The target is a DinB-like domain-containing protein from Actinomycetota, and the binder is a nanobody. The chosen site is crowded with tryptophans (Trp51, Trp67, Trp70, Trp81, Trp89, Trp130), which offer broad aromatic faces. Between them sit arginines (Arg66, Arg84, Arg129, Arg151), several histidines, and two acids, Asp131 and Glu148. The chemical problem is to cover the rings while answering a mostly positive surface, without setting a binder acid against Glu148 or a binder base against the arginines.

Target sequence: MTIEFPAPTTPAADQAEVFVRYLDYYRETLLSKVAALPAAELRASRLPSGWTPLELVKHLRHVERRWIEWGFQGAPVDDPWADRRDDRWHVGPAESLEQLTAELRAQGEHTTAVARGTALDAIGRPGPRWDGADPASLERILFHLLQEYARHTGHIDIVAELTGGPTGE

Starting binder sequence: EVQLQASGGGLVQPGGSLRLSCAASGIILSDYIMSWYRQAPGKQREVVATIMSRSSKKYQDSVEGRFTISRDMAKNTVYLQMNSLKPEDTAVYFCNAEGESFFDDQYWGQGTQVTVSS

Residues are numbered sequentially along each chain, not by an antibody scheme. Every structure and every binding outcome below came from computation; nothing was measured at the bench.

In the starting model, CDR1 lay near the target's Trp67, Trp130 and Arg129, CDR2 near Trp70, Trp81 and Asp131, and CDR3 reached from Arg84 across to Trp51, His152 and Arg151. This was the first parent.

The first design carried I28L and S30K, both in CDR1. Swapping them in was predicted to leave a much weaker binder, so the parent stood. In the parent, Ile28 only grazed the target's Ala133, while Ser30 packed against Trp130 and its backbone hydrogen-bonded to Arg129. The model gave no dependable placement for either new side chain. Lysine beside Arg129 would set like charges together, which may have contributed.

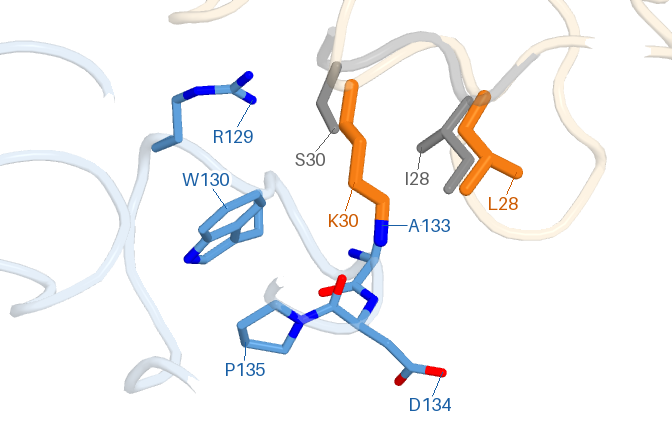
Close-up of I28L and S30K laid onto the earlier design's pose, with the old side chains gray, the new ones orange and target residues including Arg129, Trp130 and Ala133 blue. Only one of the repeated predictions is pictured each time, with dashes for its possible hydrogen bonds; some don't hold up in repeat predictions, and the text doesn't count them.

The next design combined D31L in CDR1 with F102L and F103H in CDR3. For binding to the target, the set was predicted to be strongly detrimental, and the parent was kept. Asp31 had paired with Arg129 and packed on Trp67. Phe102 had filled a pocket lined by Trp51, Leu56, His59, Trp89 and His152, and Phe103 had rested on Leu47, Trp51 and His155. No reliable pose came back for the replacements. The set removed one charge partner and two phenyl rings at once, a plausible cost that cannot be divided among the three.

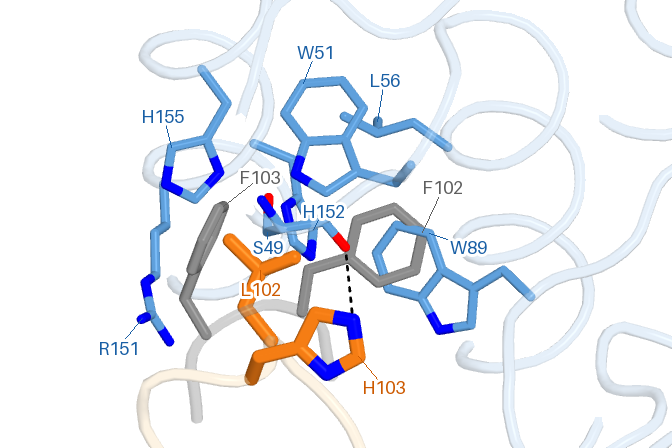
Close-up of F102L and F103H, with target residues including Trp51, Trp89, Arg151 and His155.

Then came F103Y with D104E, neighbors in CDR3. Status: predicted affinity far below that of the parent, which did not change. Phe103 had its ring against Leu47, Trp51 and His155, and Asp104 formed a salt bridge with Arg151 despite lying near Glu148. Both changes look conservative, one adding a hydroxyl and the other lengthening an acid. The modelled pose was too uncertain to show what failed, so the contacts offer no explanation.

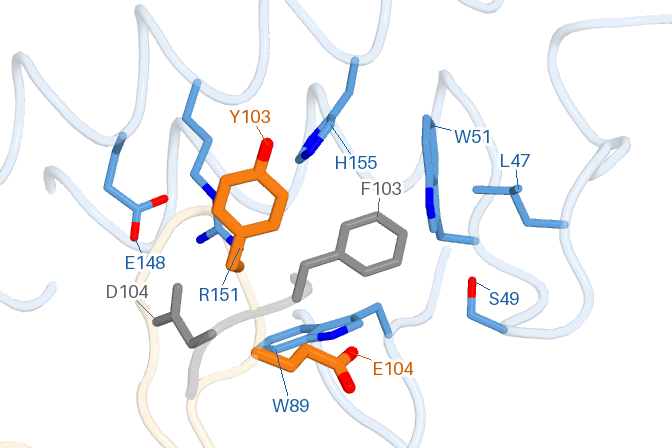
Close-up of F103Y and D104E laid onto the earlier design's pose, with target residues including Trp51, Glu148, Arg151 and His155.

S30I, S101D and F102P were made together, in CDR1 and CDR3. Scored against the parent, the verdict was inconsequential: predicted affinity was about the same, and the parent was retained. Ile30 packed on Arg129 and Trp130. Ser101 had hydrogen-bonded to His59, Glu148 and His152; Asp101 instead formed a salt bridge with Arg151 and packed on Trp89. Pro102 kept only Trp89 out of Phe102's wide set of contacts. The new charge pair may have offset the smaller surface at 102.

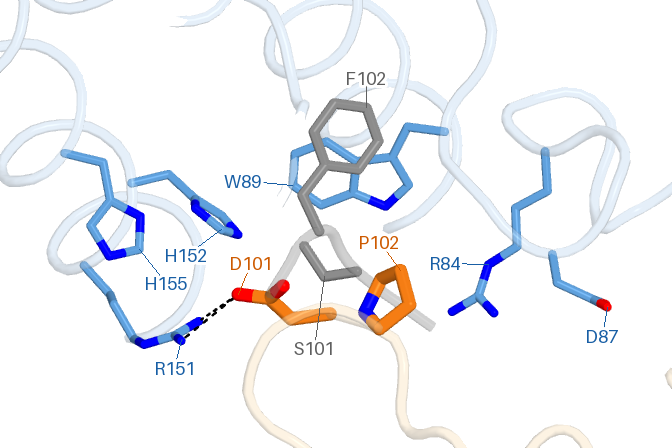
Close-up of S101D and F102P, with the old binder laid onto the new pose and target residues including Trp89, Arg151 and His152.

The following design held I33Q in CDR1, S53V in CDR2 and F103Y in CDR3. Where these were made, predicted affinity slipped a long way, and the parent was unchanged. Ile33 had packed on Trp81 and Arg84, Ser53 on Trp70, and Phe103 on Trp51 and its neighbors. None of the three new side chains was placed with confidence. Glutamine is more polar than the isoleucine it replaced beside Trp81, a possible penalty, but the combination hides its share.

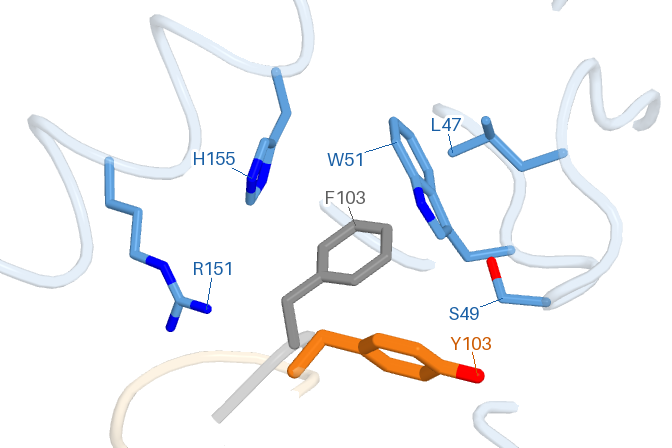
Close-up of F103Y laid onto the earlier design's pose, with target residues including Leu47, Trp51, Arg151 and His155.

I28R and S30D in CDR1 were joined by S101R in CDR3. Swapping in all three was predicted to leave a far weaker binder, and the parent carried on. Position 28 had made little contact, Ser30 had touched Trp130 and Arg129, and Ser101 had hydrogen-bonded to His59, Glu148 and His152. The variant's interface could not be modelled securely. An arginine at 101 could in principle pair with Glu148, but it would also approach Arg151, and that repulsion may have mattered more.

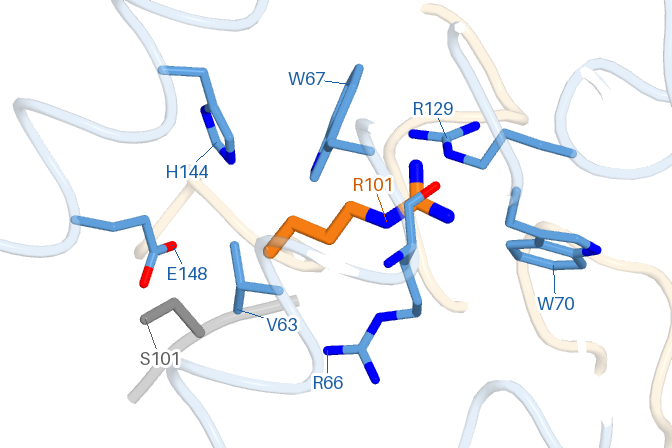
Close-up of S101R laid onto the earlier design's pose, with target residues including Arg66, Trp67, His144 and Glu148.

Next were S53W in CDR2 and F102L in CDR3. For binding to the target, the pair was predicted to be severely detrimental, so the parent held its place. Ser53 was a small residue against Trp70, and Phe102 was the ring among Trp51, His59, Trp89 and His152. Neither replacement had a trustworthy position. Tryptophan is far bulkier than serine and may have crowded CDR2, though F102L came with it and the blame cannot be assigned.

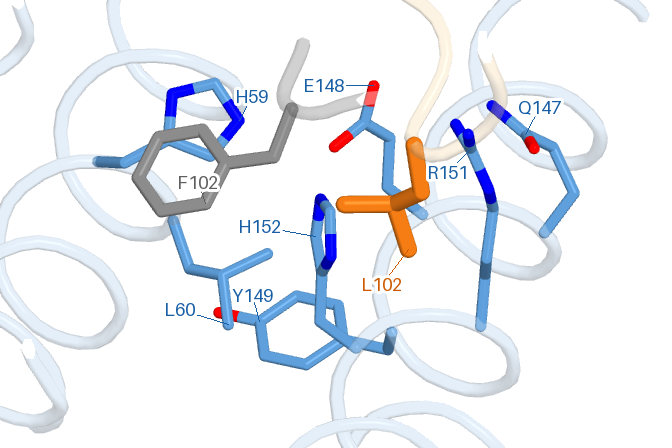
Close-up of F102L laid onto the earlier design's pose, with target residues including His59, Glu148, Arg151 and His152.

A design with S30I and D31M in CDR1 and S101D in CDR3 followed. Status: predicted affinity improved over the parent, and all three changes were carried forward into a new one. Ile30 again packed on Arg129 and Trp130. Met31 gave up Asp31's salt bridge with Arg129 but stayed on Trp67. Asp101 gained a salt bridge with Arg151 and kept a hydrogen bond to His152, while sitting near the like-charged Glu148. The likely gain was greasy contact in CDR1 plus a charge partner for Arg151. S30I and S101D had also appeared alongside F102P without a gain, so the benefit belongs to the combination.

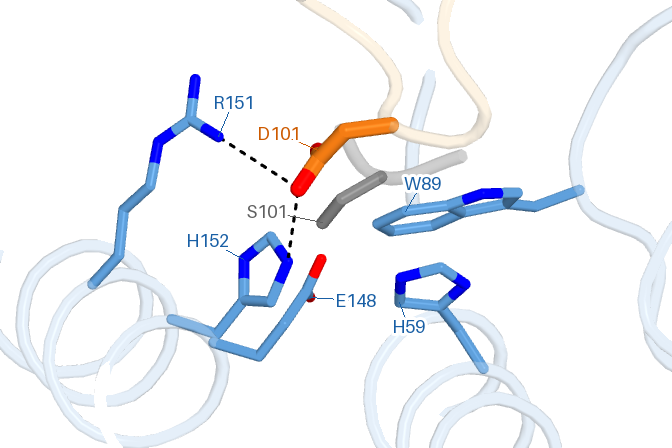
Close-up of S101D, with target residues His59, Trp89, Glu148, Arg151 and His152.

On this new parent, S53T in CDR2 was combined with G99T and E100L in CDR3. Scored, the verdict was detrimental: predicted affinity fell, and the parent remained. Thr53 kept Trp70 but lost Trp81, and Thr99 had no steady contact. Glu100 had bridged both Arg66 and Arg129; Leu100 packed on Trp81 instead. Asp101 also lost its salt bridge with Arg151. Losing the negative charge between two arginines is the most plausible cost, although three changes were made.

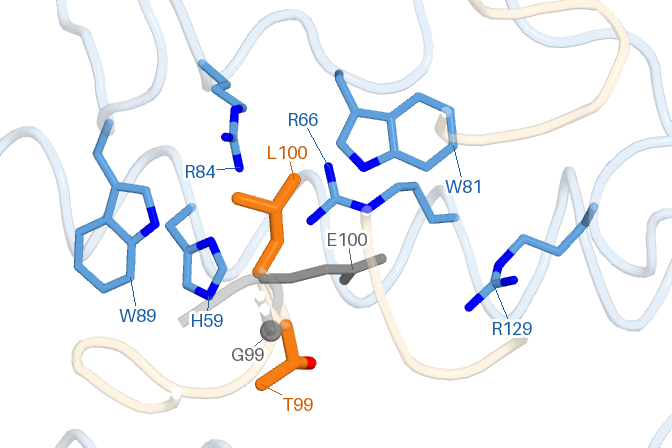
Close-up of G99T and E100L, with target residues including Arg66, Trp81, Arg84 and Arg129.

K58W in CDR2 was paired with F103Q in CDR3. Where both were made, predicted affinity slipped heavily, and the parent was kept. Lys58 had no steady contact with the target, whereas Phe103 packed on His155. The model could not settle either new residue. Glutamine lacks the aromatic ring that Phe103 offered the histidine, but the bulky Trp58 might equally have disturbed the loop.

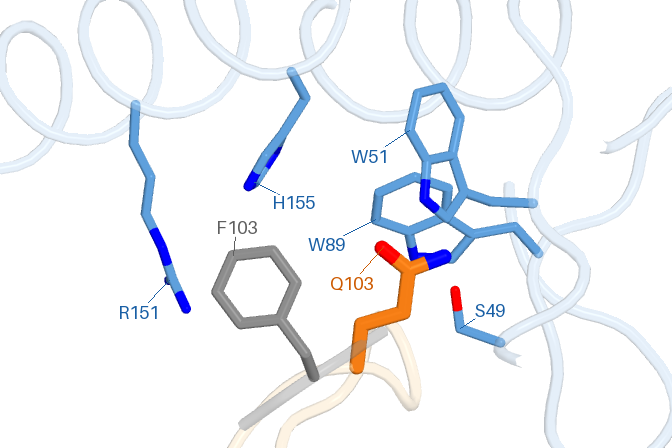
Close-up of F103Q laid onto the earlier design's pose, with target residues including Trp51, Arg151 and His155.

S53Y in CDR2 and D101R in CDR3 came next. Swapping them in was predicted to leave a much weaker binder, and the parent was not replaced. Ser53 had touched Trp70 and Trp81; Asp101 had paired with Arg151 and hydrogen-bonded to His152. The new contacts could not be read with any confidence. D101R put a positive charge where a negative one had faced Arg151, a reasonable suspect, with the larger Tyr53 as another.

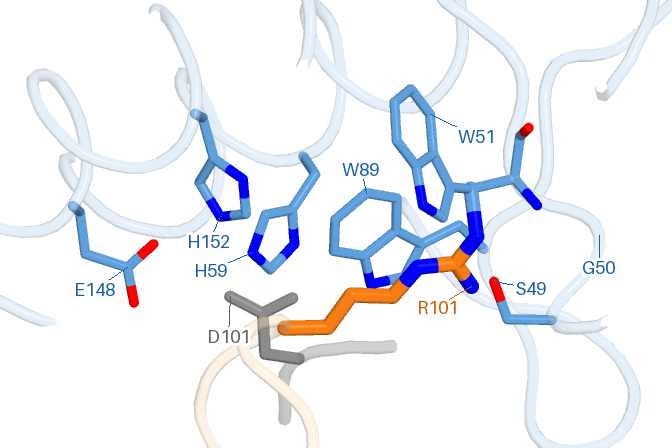
Close-up of D101R, with target residues including His59, Trp89, Glu148 and His152.

I30L in CDR1 and F102L in CDR3 were then made together. For binding to the target, the pair was predicted to be neutral, and the parent stayed. Leu30 kept Trp130 but dropped Arg129. Phe102 had packed on Trp51, Trp89, His152 and His155; Leu102 only brushed Trp89. Glu100 picked up packing on Trp81, which may have compensated for the lost ring.

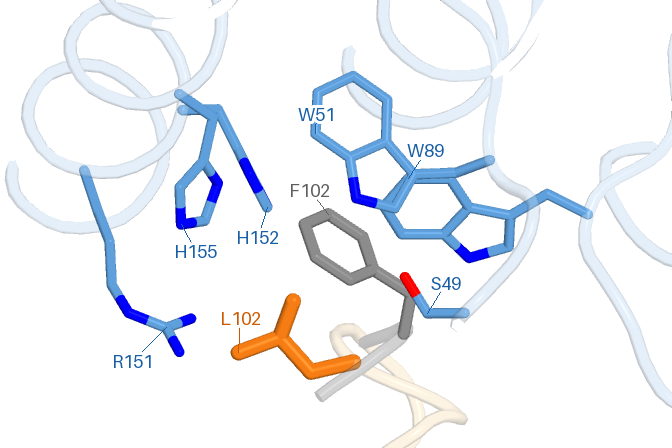
Close-up of F102L, with target residues including Trp51, Trp89, His152 and His155.

The next pair was I30Y in CDR1 and F102I in CDR3. Status: predicted affinity retained from the parent, which was not displaced. Tyr30 reached Trp67, Trp130 and Ala133, and its backbone hydrogen-bonded to Arg129. Ile102 held Trp51 and Trp89 but let go of both histidines. The wider aromatic contact at 30 probably balanced the smaller side chain at 102.

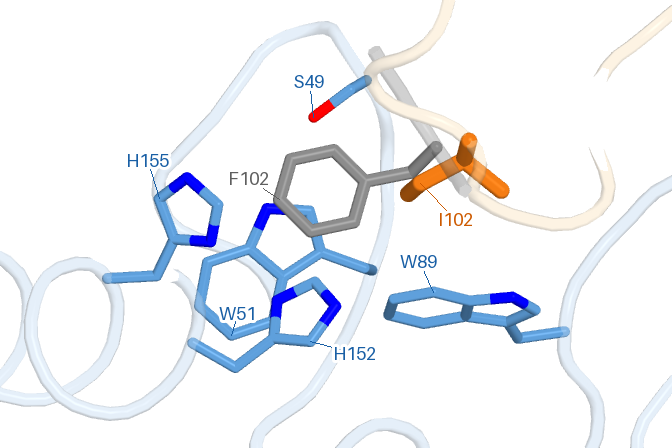
Close-up of F102I, with target residues including Trp51, Trp89, His152 and His155.

F102I was made again, now with F103L beside it in CDR3. Scored, the verdict was inconsequential, with predicted affinity about level with the parent, which was kept. Ile102 again held Trp51 and Trp89. Leu103 kept His155, added Trp51, and its backbone hydrogen-bonded to Arg151. Both new side chains were still hydrophobic, which may be why the tryptophan-lined surface accepted them.

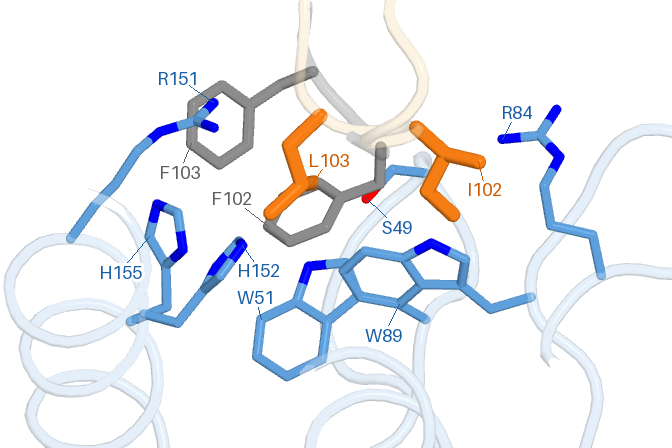
Close-up of F102I and F103L, with target residues including Trp51, Trp89, Arg151 and His155.

E98W, D101V and F103E altered three CDR3 positions at once. Where they were made, predicted affinity slipped, and the parent continued. Trp98 lost Glu98's salt bridge with Arg84, though it packed on Arg84, Asp87, Arg88 and Trp89. Val101 merely grazed the surface where Asp101 had bridged Arg151. Glu103 still packed on His155 and gained a hydrogen bond to it. Two salt bridges to arginines were gone, and the added packing apparently did not repay them.

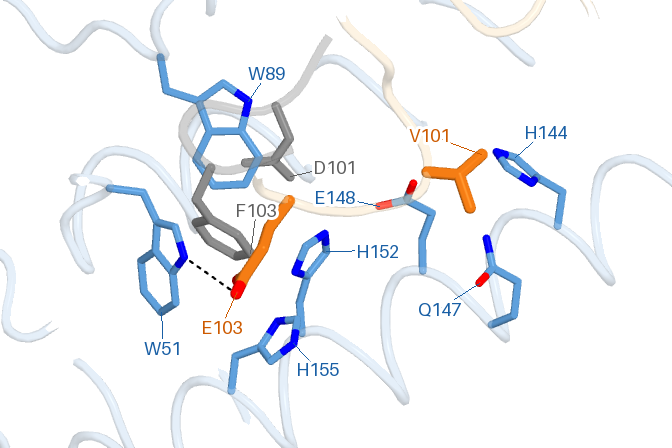
Close-up of D101V and F103E, with the old binder laid onto the new pose and target residues including Trp51, Glu148, His152 and His155.

I33D in CDR1 was combined with F103Y in CDR3. Swapping in both was predicted to leave a far weaker binder, and the parent was untouched. Ile33 had packed on Arg84 and Phe103 on His155. Neither new side chain was confidently placed. An acid at 33 could have answered Arg84's charge, so simple electrostatics does not account for the drop.

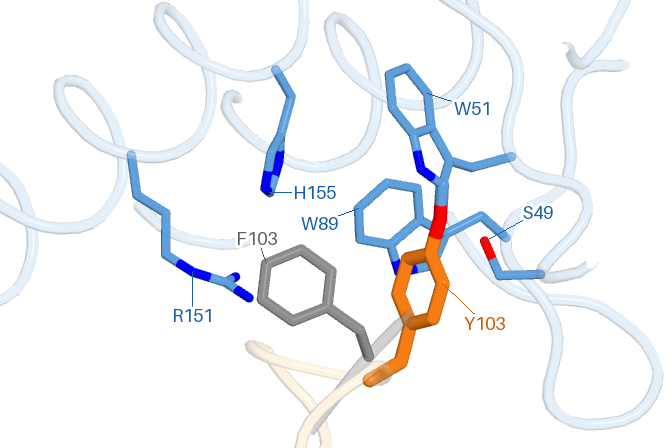
Close-up of F103Y, with target residues including Trp51, Trp89, Arg151 and His155.

S53D and S56N changed two CDR2 positions. For binding to the target, the pair was predicted to be beneficial, and both changes were carried into a new parent. Ser53 had packed on Trp70 and Trp81; Asp53 kept Trp70 and hydrogen-bonded to Trp81. Asn56 packed on Trp81 just as Ser56 had, and Glu100 gained packing there too. Asp53 is compact yet polar enough to hydrogen-bond, which may explain the gain, but S56N was never separated from it.

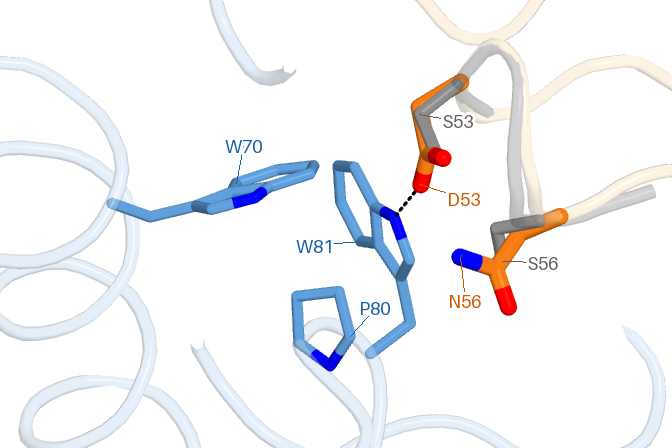
Close-up of S53D and S56N, with target residues Trp70, Pro80 and Trp81.

That parent was the best design overall, predicted to bind far better than the start, with moderate confidence in its modelled interface. It carried S30I, D31M, S53D, S56N and S101D.

Final binder sequence: EVQLQASGGGLVQPGGSLRLSCAASGIILIMYIMSWYRQAPGKQREVVATIMDRSNKKYQDSVEGRFTISRDMAKNTVYLQMNSLKPEDTAVYFCNAEGEDFFDDQYWGQGTQVTVSS

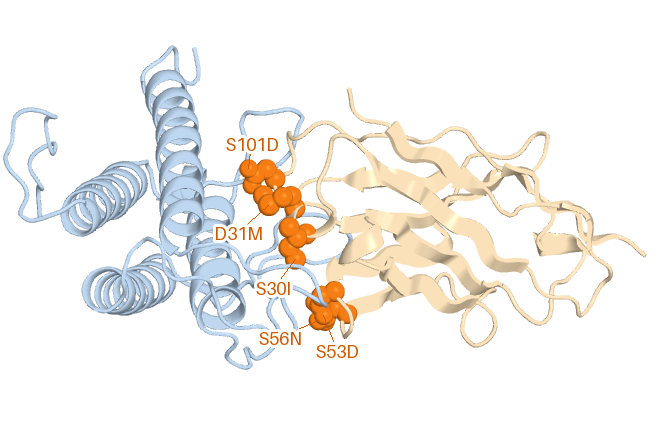
The whole final complex, with the target pale blue, the binder pale orange and the side chains that differ from the start shown as orange spheres.

The predictions favor a binder that lays modest hydrophobic side chains on the tryptophans and points acids at the arginines. In CDR1, position 30 took Ile, Leu or Tyr against Trp130, while Lys and Asp appeared only in failed combinations. Met31 suited Trp67 even without a charge. In CDR2, position 53 favored small, polar Asp between Trp70 and Trp81; Thr, Val, Tyr and Trp all came in weaker designs, always with other changes. Arg54 and framework Arg71 paired with Asp131 throughout the best designs and were never tested.

In CDR3, Glu100 belongs between Arg66 and Arg129, and Asp101 opposite Arg151, even with Glu148 close by. Arginine at 101 is best avoided, since both designs carrying it fell far. Position 102 is more forgiving: Phe was kept, but Ile, Leu and Pro each appeared in designs predicted to be equal, although Leu also appeared in failures. At 103, Phe or Leu is the safer choice. Tyr, His and Gln there accompanied large predicted losses and Glu a plainer one, though never alone, so that warning is strong but not proven.